# Tuning an antibody against a regulator of ribonuclease activity B domain

The target is a regulator of ribonuclease activity B domain-containing protein from Betaproteobacteria, possibly just one domain of it. The site centres on an acidic helix, with an adjoining loop, strands and second helix.

Target sequence: MTRYIDFTFLFAEPDEAEAFADDCAELEYQVDISEYDGDDDRYGWIAIVTLKMEPHSAPMTAAEIAMRGFATRHGGRYAGWA

The binder is an antibody Fv, with heavy (HC) and light (LC) chains each numbered sequentially.

Starting sequences: VH: QVQLVQSGAEVKKPGSSVKVSCKASGGSIIRHVISWVRQAPGQGLEWMGWIYQLAGIVNYAQKFQGRVIITADESSNTAYMELNSLKSEDTAVYYCAKSEEEESPSYTYPRTIPLAIWGQGTMVTVSS VL: DIVLTQTPLSLPVSLGDQASISCRSSQSLVNDFGINKLHWYLQKPGQSPKLLIYKASNRYSGVPDRFSGSGSGTDFTLKISRVEAEDLGVYFCSQTLNLESITFGAGTKLELK

Backbone model:
């Protein structure tokens, strides 16, 4: 059953989140960037990637691997999906 | 400001293969989608596939699945398209084309301009 | 595959004429963000295609303001307010709604009467 899945990434700086979003944009991924007010002082910014796909599918695993690579290049942390 | 320079014209026999290169003069080729498009003499444009090397993703048009291999090399800043089992109907000019980022306010995503910058083309002639 | 139908296939003009080229899609090209994924290219004789208009109505850098794009969903139009000699060539529309199956229209040849 396909549905919309939100993938959460955290960044210290807005420029890092924007660079991450630029990498995602090449795949036409939707990214929403906003200020992060969670408990971890290392991160000021949150990027949420929304994709429509089957949870736990091979396409989802491939997307996670790609986005985690993008995040790592820009100093971000993957915080999971829902 | 970014230029895509393709390898030179080739003459091939049926059943052989061709590998066309596409070198970017600036930027990082692996951070953008690189598409391959061909044009037979007097005909329209036909998309063959694209690569996004940063993500490790390659997509091929169904017509070319199994015959085309698209790759990219970061160190040389070059993308490649290899077409196998050539036939006379593969006679065409082969183009590479690169995406470009548009400037926009925050929250304007995705902001990619597809197939924005094109190489000069590579003529591949298949004849016996 | 999404089919793009261009009309006319040949458009004879005199210099200074207004020209209008149509591209009709077999299905809507609006993505989840409300963006029309339809683009226009010009290929002059002996040259590679050049981007003119992206996302239906946005003029690419360096494209003269006599070029404009309009339309939404399935029906799109490229207009040239005053045709100049350097505008002659073949115009293609292209869609990128489905990144697994990018397609082009058959082209419209803009030529002198």
């Amino acid at each position: 059953m396909t549905r919309y899945i939100d993938f959460t990434f955290l960044f210290a700086e807005p420029d890092e989140a924007e660079a991450f979003a630029d990498d995602c944009a090449e795949l036409e991924y939707q990214v929403d960037i906003s200020e992060y007010d969670g408990d971890d002082d290392r991160y000021g910014w949150i990027a949420i990637v929304t994709l429509k796909m089957e949870p736990h599918s091979a396409p989802m695993t491939a997307a996670e691997i790609a986005m985690r690579g993008f995040a790592t290049r820009h100093g971000g942390r993957y915080a999971g999906w829902a | 400001q970014v230029q895509l320079v393709q390898s030179g014209a080739e003459v091939k026999k049926p059943g052989s293969s061709v590998k066309v290169s596409c070198k970017a003069s600036g930027g990082s080729i692996i951070r953008h989608v690189i598409s391959w498009v061909r044009q037979a003499p007097g005909q329209g444009l036909e998309w063959m596939g694209w690569i996004y090397q940063l993500a490790g993703i390659v997509n091929y048009a169904q017509k070319f699945q199994g015959r085309v291999i698209i790759t990219a090399d970061e160190s040389s800043n070059t993308a490649y398209m290899e077409l196998n089992s050539l036939k006379s109907e593969d006679t065409a000019v082969y183009y590479c084309a690169k995406s470009e980022e548009e400037e926009s306010p925050s929250y304007t995503y995705p902001r990619t301009i597809p197939l924005a910058i094109w190489g000069q083309g590579t003529m591949v002639t298949v004849s016996s | 595959d999404i089919v793009l139908t261009q009309t006319p296939l040949s458009l004879p003009v005199s210099l200074g004429d207004q020209a209008s080229i149509s591209c009709r899609s077999s299905q809507s090209l609006v993505n989840d963000f409300g963006i029309n994924k339809l683009h226009w290219y010009l290929q002059k004789p002996g040259q590679s295609p050049k981007l003119l208009i992206y996302k239906a109505s946005n003029r690419y850098s360096g494209v003269p303001d006599r070029f404009s794009g309009s339309g939404s969903g399935t029906d799109f139009t490229l207009k040239i307010s005053r045709v100049e000699a350097e505008d002659l060539g073949v115009y293609f529309c292209s869609q990128t709604l489905n990144l697994e199956s990018i397609t082009f229209g058959a082209g419209t040849k803009l030529e002198l009467k």

All structures and binding effects here are computed predictions, not measurements. Each round mutates the parent, the best design so far.

## Round 1: HC Y to G at position 52 and A to D at position 55

Is this pair an upgrade for binding?

Prediction: No, a large downgrade. In the parent, HC Y52 hydrogen-bonds to the target's D23 backbone and packs against E26, L27 and F70, while HC A55 also meets F70. The variant has no reliable pose. Removing a ring and placing charge beside a hydrophobic patch could each contribute.

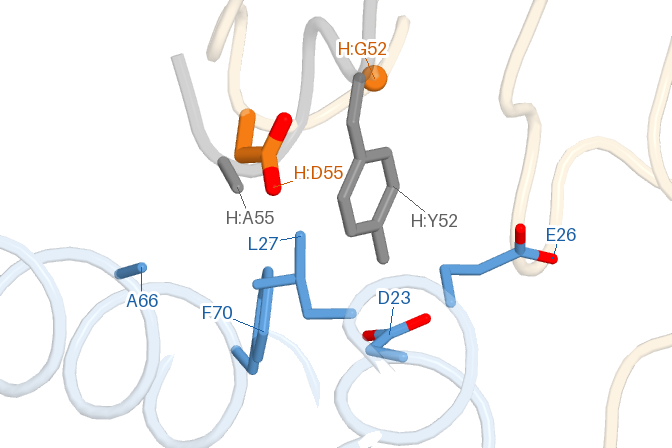
HC Y52G and A55D laid onto the parent's pose near target D23, E26, L27 and F70, with old side chains gray, new ones orange and target residues blue. Each close-up shows one of several predicted models, with close polar atoms joined by dashes; the text follows the consensus of the predictions, so the two can differ.

## Round 2: HC I to V at position 57 and S to D at position 106

What would you expect these mutations to do to binding strength?

Prediction: Probably nothing. The shorter HC V57 loses isoleucine's contact with target L27, apparently a dispensable one. HC position 106 makes no lasting contact either way.

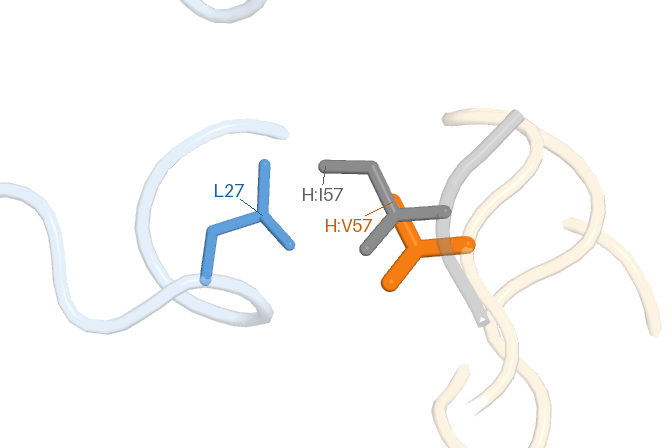
HC I57V beside target L27.

## Round 3: HC E to R at position 101

If we make this mutation, do we lose affinity?

Prediction: No, we gain it. HC E101, in CDR-H3, holds a negative charge near target D22 and E26. Arginine still packs against D22, and the charge reversal probably relieves repulsion. This becomes the parent.

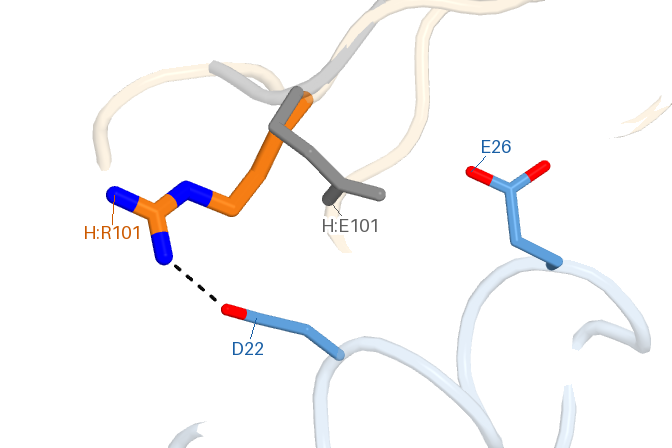
HC E101R beside target D22 and E26.

## Round 4: HC R to K at position 31 and T to M at position 112

Does this pair help or hurt?

Prediction: It helps. HC K31 gives up arginine's salt bridge to target D23 and hydrogen bond to the A19 backbone. However, HC M112 extends threonine's packing on target A25 to E26 and E28, and HC W50 and LC L99 gain contact with target L27. Broader packing may outweigh the lost bonds. Both mutations carry forward.

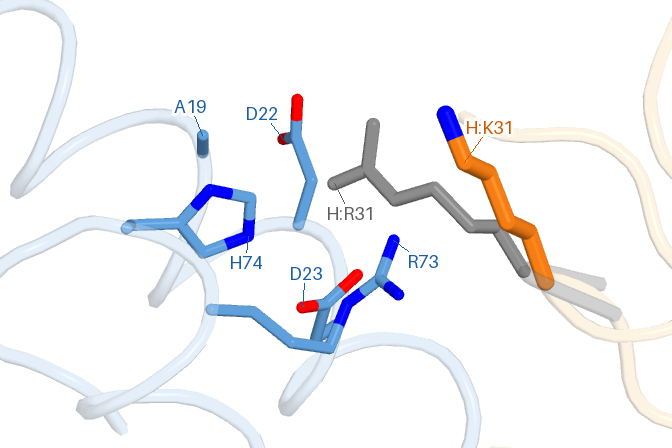
HC R31K near target A19, D23 and R73.

## Round 5: HC L to M at position 54

Is this version a better binder than the parent?

Prediction: No, a poorer one. In this CDR-H2 position, both side chains pack against target D23, F70 and R73, so contacts leave the loss unexplained. Branched leucine may fit more snugly than flexible methionine.

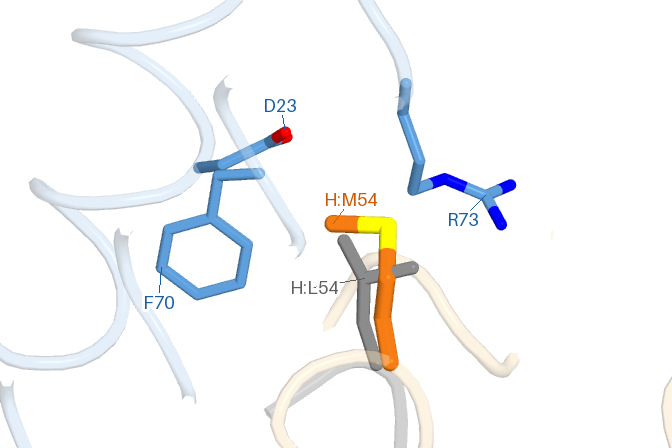
HC L54M beside target D23, F70 and R73.

## Round 6: HC V to A at position 58, E to K at position 103 and L to F at position 115

Is this trio an upgrade for binding?

Prediction: No, a sideways move. None of these positions steadily touches the target, before or after. Elsewhere, HC S99 regains a hydrogen bond to target E26, while HC M112 loses contact with target A25.

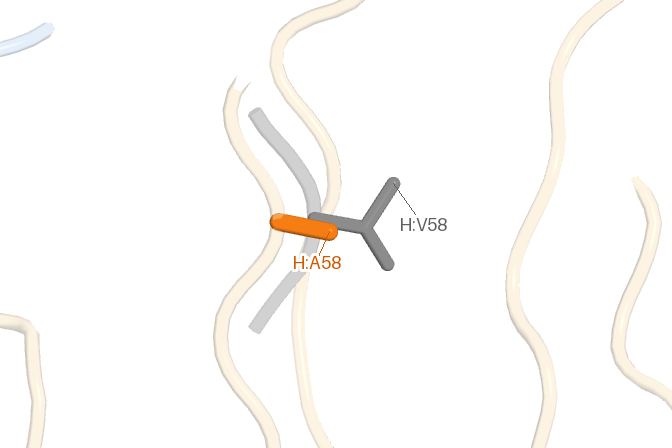
HC V58A, with no target residue close enough to draw.

## Round 7: LC D to Y at position 32

What would you expect this mutation to do to binding strength?

Prediction: Probably weaken it greatly. LC D32, in CDR-L1, only grazes target Y4 and K52, yet tyrosine leaves no reliable pose. A small acid may suit the neighbouring lysine or support the loop's shape in a way a bulky ring cannot.

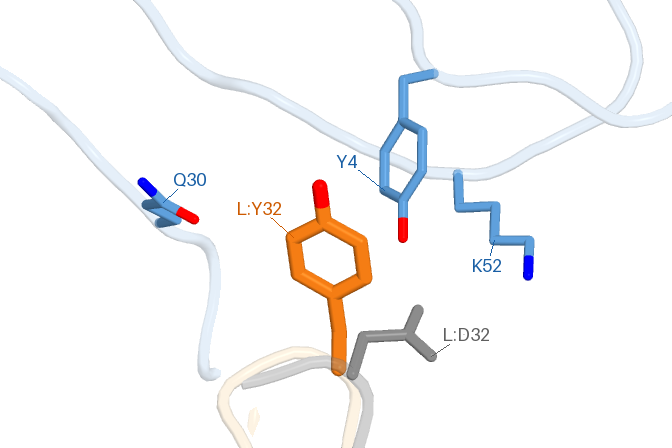
LC D32Y laid onto the parent's pose near target Y4, Q30 and K52.

## Round 8: LC T to Y at position 96

If we make this mutation, do we lose affinity?

Prediction: No, affinity is kept. Both side chains merely brush target E28 from CDR-L3. Nearby gains and losses of contact seem to cancel, and the parent stays.

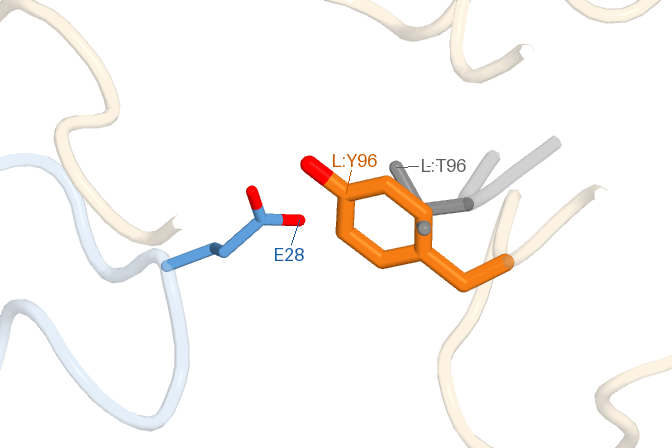
LC T96Y beside target E28.

## Round 9: HC Y to A at position 107 and LC F to Q at position 33

Does this pair help or hurt?

Prediction: It hurts. HC Y107 covers target E18, A21 and I33, whereas alanine scarcely reaches I33. LC Q33 keeps phenylalanine's packing on target Q30 and adds a hydrogen bond. Lost coverage is a plausible cause, though neither mutation is isolated.

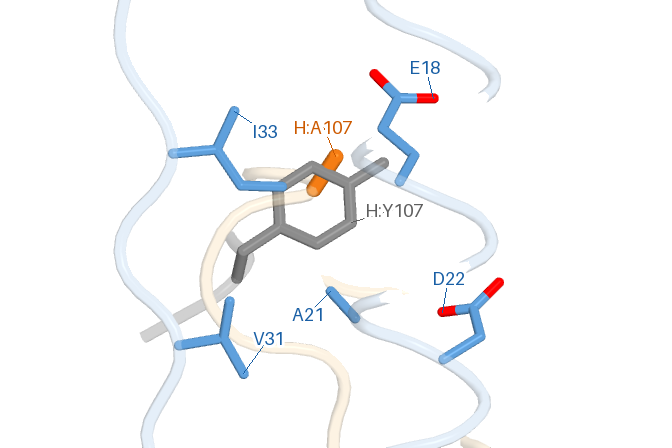
HC Y107A near target E18, A21 and I33.

## Round 10: HC M to T at position 112

Is this version a better binder than the parent?

Prediction: No, a poorer one. Restoring threonine trades packing across target A25, E26 and E28 for a hydrogen bond to the A25 backbone, and HC W50 loses target L27. This lone reversal suggests that methionine's reach contributes to the gain in round 4.

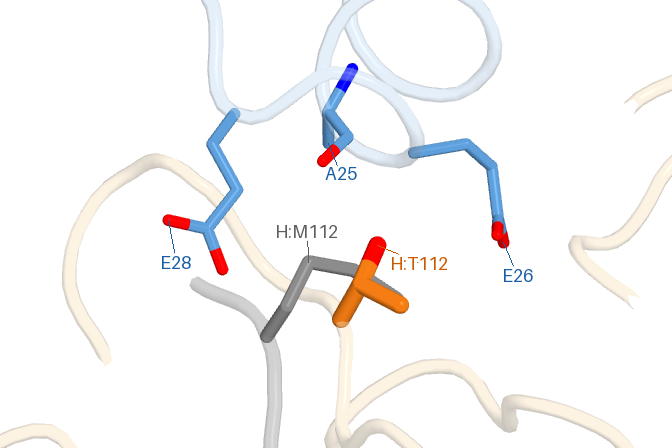
HC M112T beside target A25, E26 and E28.

## Round 11: HC Y to G at position 52

Is this mutation alone an upgrade for binding?

Prediction: No, a large downgrade. Glycine loses tyrosine's hydrogen bond to the target's D23 backbone and its packing on E26, L27 and F70. HC A55 picks up target L27, but evidently cannot replace this anchor.

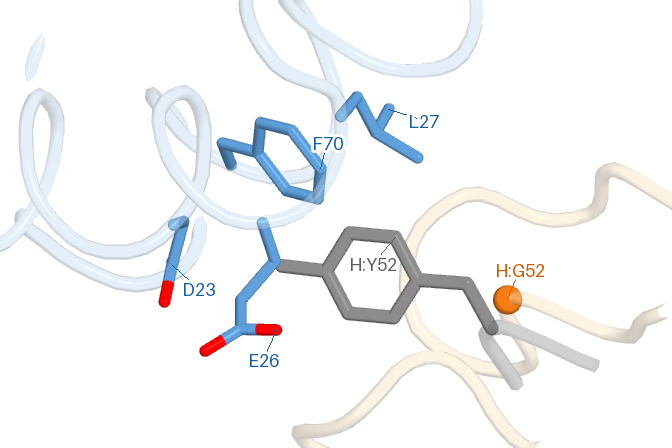
HC Y52G near target D23, E26, L27 and F70.

## Round 12: HC V to A at position 58, E to V at position 102 and L to F at position 115

What would you expect these mutations to do to binding strength?

Prediction: Probably strengthen it. None makes steady target contact, but HC R101 gains packing on target A25, and HC T108 on target Q30. Round 6 shares two of these mutations without benefit, which points tentatively to HC V102. It may reshape CDR-H3 or ease repulsion from the acidic site. All three carry forward.

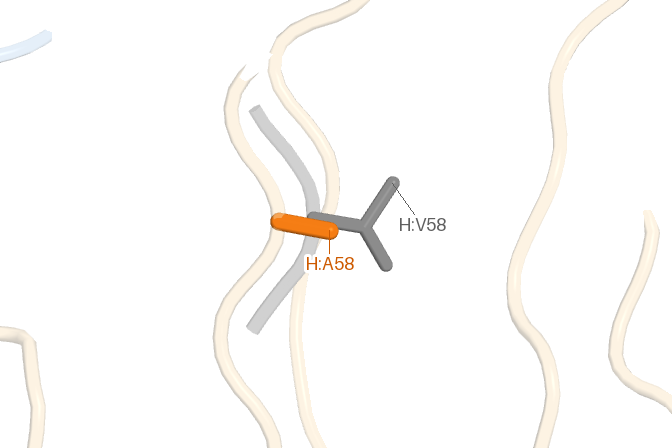
HC V58A, with no target residue within drawing range.

## Round 13: HC L to H at position 54 and LC D to F at position 32

If we make these mutations, do we lose affinity?

Prediction: Yes, it falls sharply. In the parent, HC L54 packs against target D23, F70 and R73, and LC D32 now hydrogen-bonds to target Y4. With rings at both positions, no dependable pose emerges. Either change could be responsible.

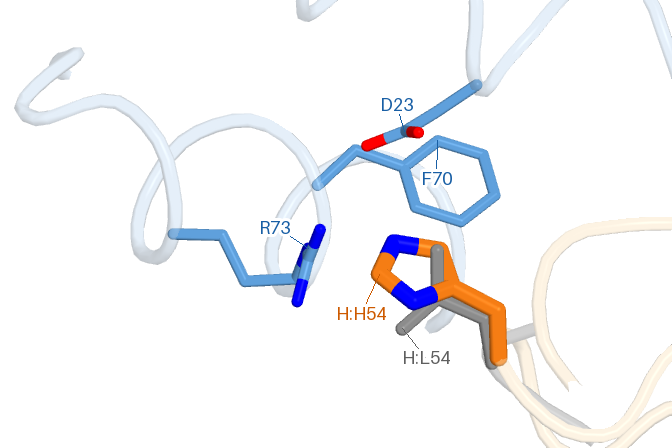
HC L54H laid onto the parent's pose near target D23, F70 and R73.

## Round 14: HC L to W at position 54

Does this mutation help or hurt?

Prediction: It hurts badly. Tryptophan still packs against target F70 and R73 and swaps packing on D23 for a hydrogen bond. Meanwhile, HC Y52 shifts its hydrogen bond from that residue's backbone to its side chain. The bulky ring may disturb a fit that suits leucine.

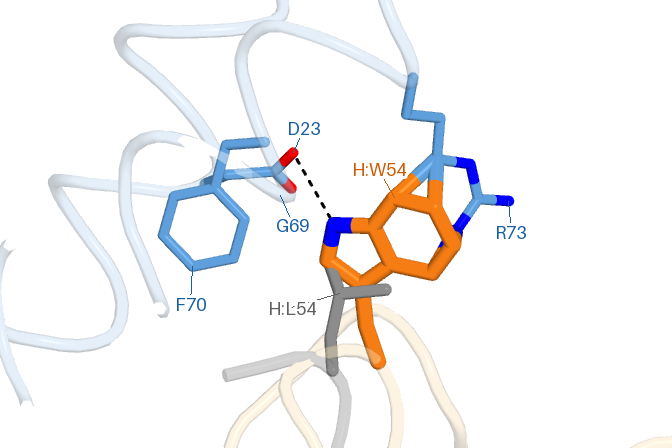
HC L54W beside target D23, F70 and R73.

## Round 15: HC A to T at position 55 and LC L to R at position 99

Is this version a better binder than the parent?

Prediction: No, a far poorer one. HC A55 rests on target F70, and LC L99 on target L27 and E28. The variant yields no trustworthy pose. Both replacements are larger and more polar, so either might spoil hydrophobic packing, despite arginine's seemingly suitable charge.

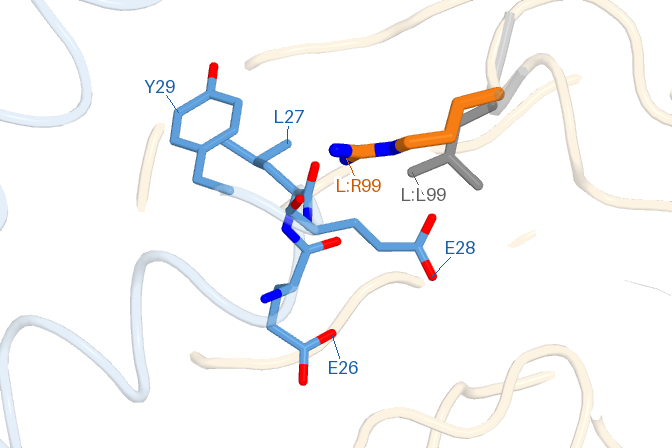
LC L99R laid onto the parent's pose near target L27 and E28.

## Round 16: HC Y to V at position 52 and LC T to Y at position 96

Is this pair an upgrade for binding?

Prediction: No, a large downgrade. Of tyrosine's contacts, HC V52 keeps only target L27, while LC Y96 now packs against target E28. Since that LC mutation is neutral in round 8, losing HC Y52 is the likelier cause.

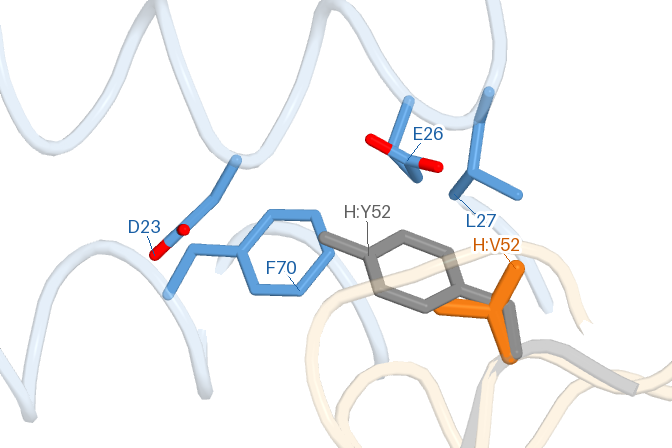
HC Y52V near target D23, E26, L27 and F70.

## Round 17: HC Y to F at position 107

What would you expect this mutation to do to binding strength?

Prediction: Probably nothing. Phenylalanine preserves packing on target E18, A21, V31 and I33, plus the backbone hydrogen bond with V31. The hydroxyl appears dispensable, and the parent stays.

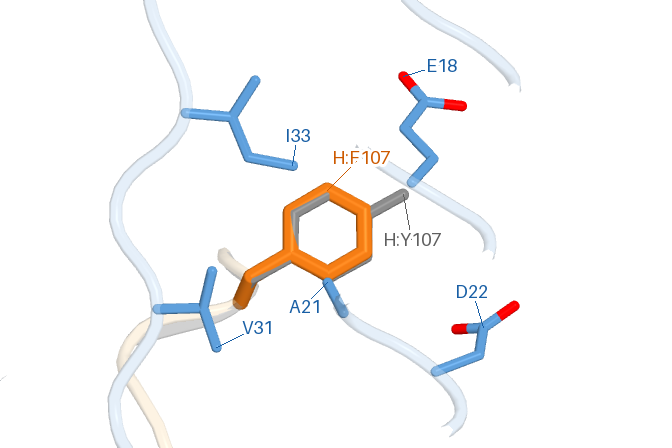
HC Y107F beside target E18, A21, V31 and I33.

## The resulting design

The best design comes from round 12 and is predicted to bind far better than the start. It carries HC K31, A58, R101, V102, M112 and F115, with LC unchanged.

Final sequences: VH: QVQLVQSGAEVKKPGSSVKVSCKASGGSIIKHVISWVRQAPGQGLEWMGWIYQLAGIANYAQKFQGRVIITADESSNTAYMELNSLKSEDTAVYYCAKSERVESPSYTYPRMIPFAIWGQGTMVTVSS VL: DIVLTQTPLSLPVSLGDQASISCRSSQSLVNDFGINKLHWYLQKPGQSPKLLIYKASNRYSGVPDRFSGSGSGTDFTLKISRVEAEDLGVYFCSQTLNLESITFGAGTKLELK

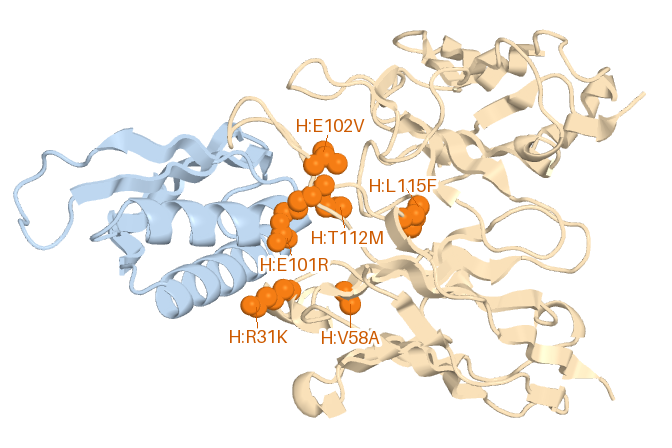
The final complex, with the target pale blue, the binder pale orange and mutated side chains as orange spheres.

## What this target wants

Around target L27 and F70, the predictions favor tyrosine at HC 52 and leucine at HC 54. Small HC A55 and hydrophobic LC L99 look worth keeping, though both are changed only in combinations.

Along the acidic helix, they favor arginine at HC 101, which ends up salt-bridged to target E26, and long, nonpolar methionine at HC 112. Either tyrosine or phenylalanine serves at HC 107, and aspartate is preferred at LC 32 beside target Y4. Salt bridges from HC R111 to target D22 and LC K37 to target E28 complete the modelled interface but remain untested.

The predictions argue against shrinking HC 52, replacing leucine at HC 54, putting an acid at HC 101 or putting a ring at LC 32. An added hydrogen bond is no guarantee of better predicted binding when it costs close packing.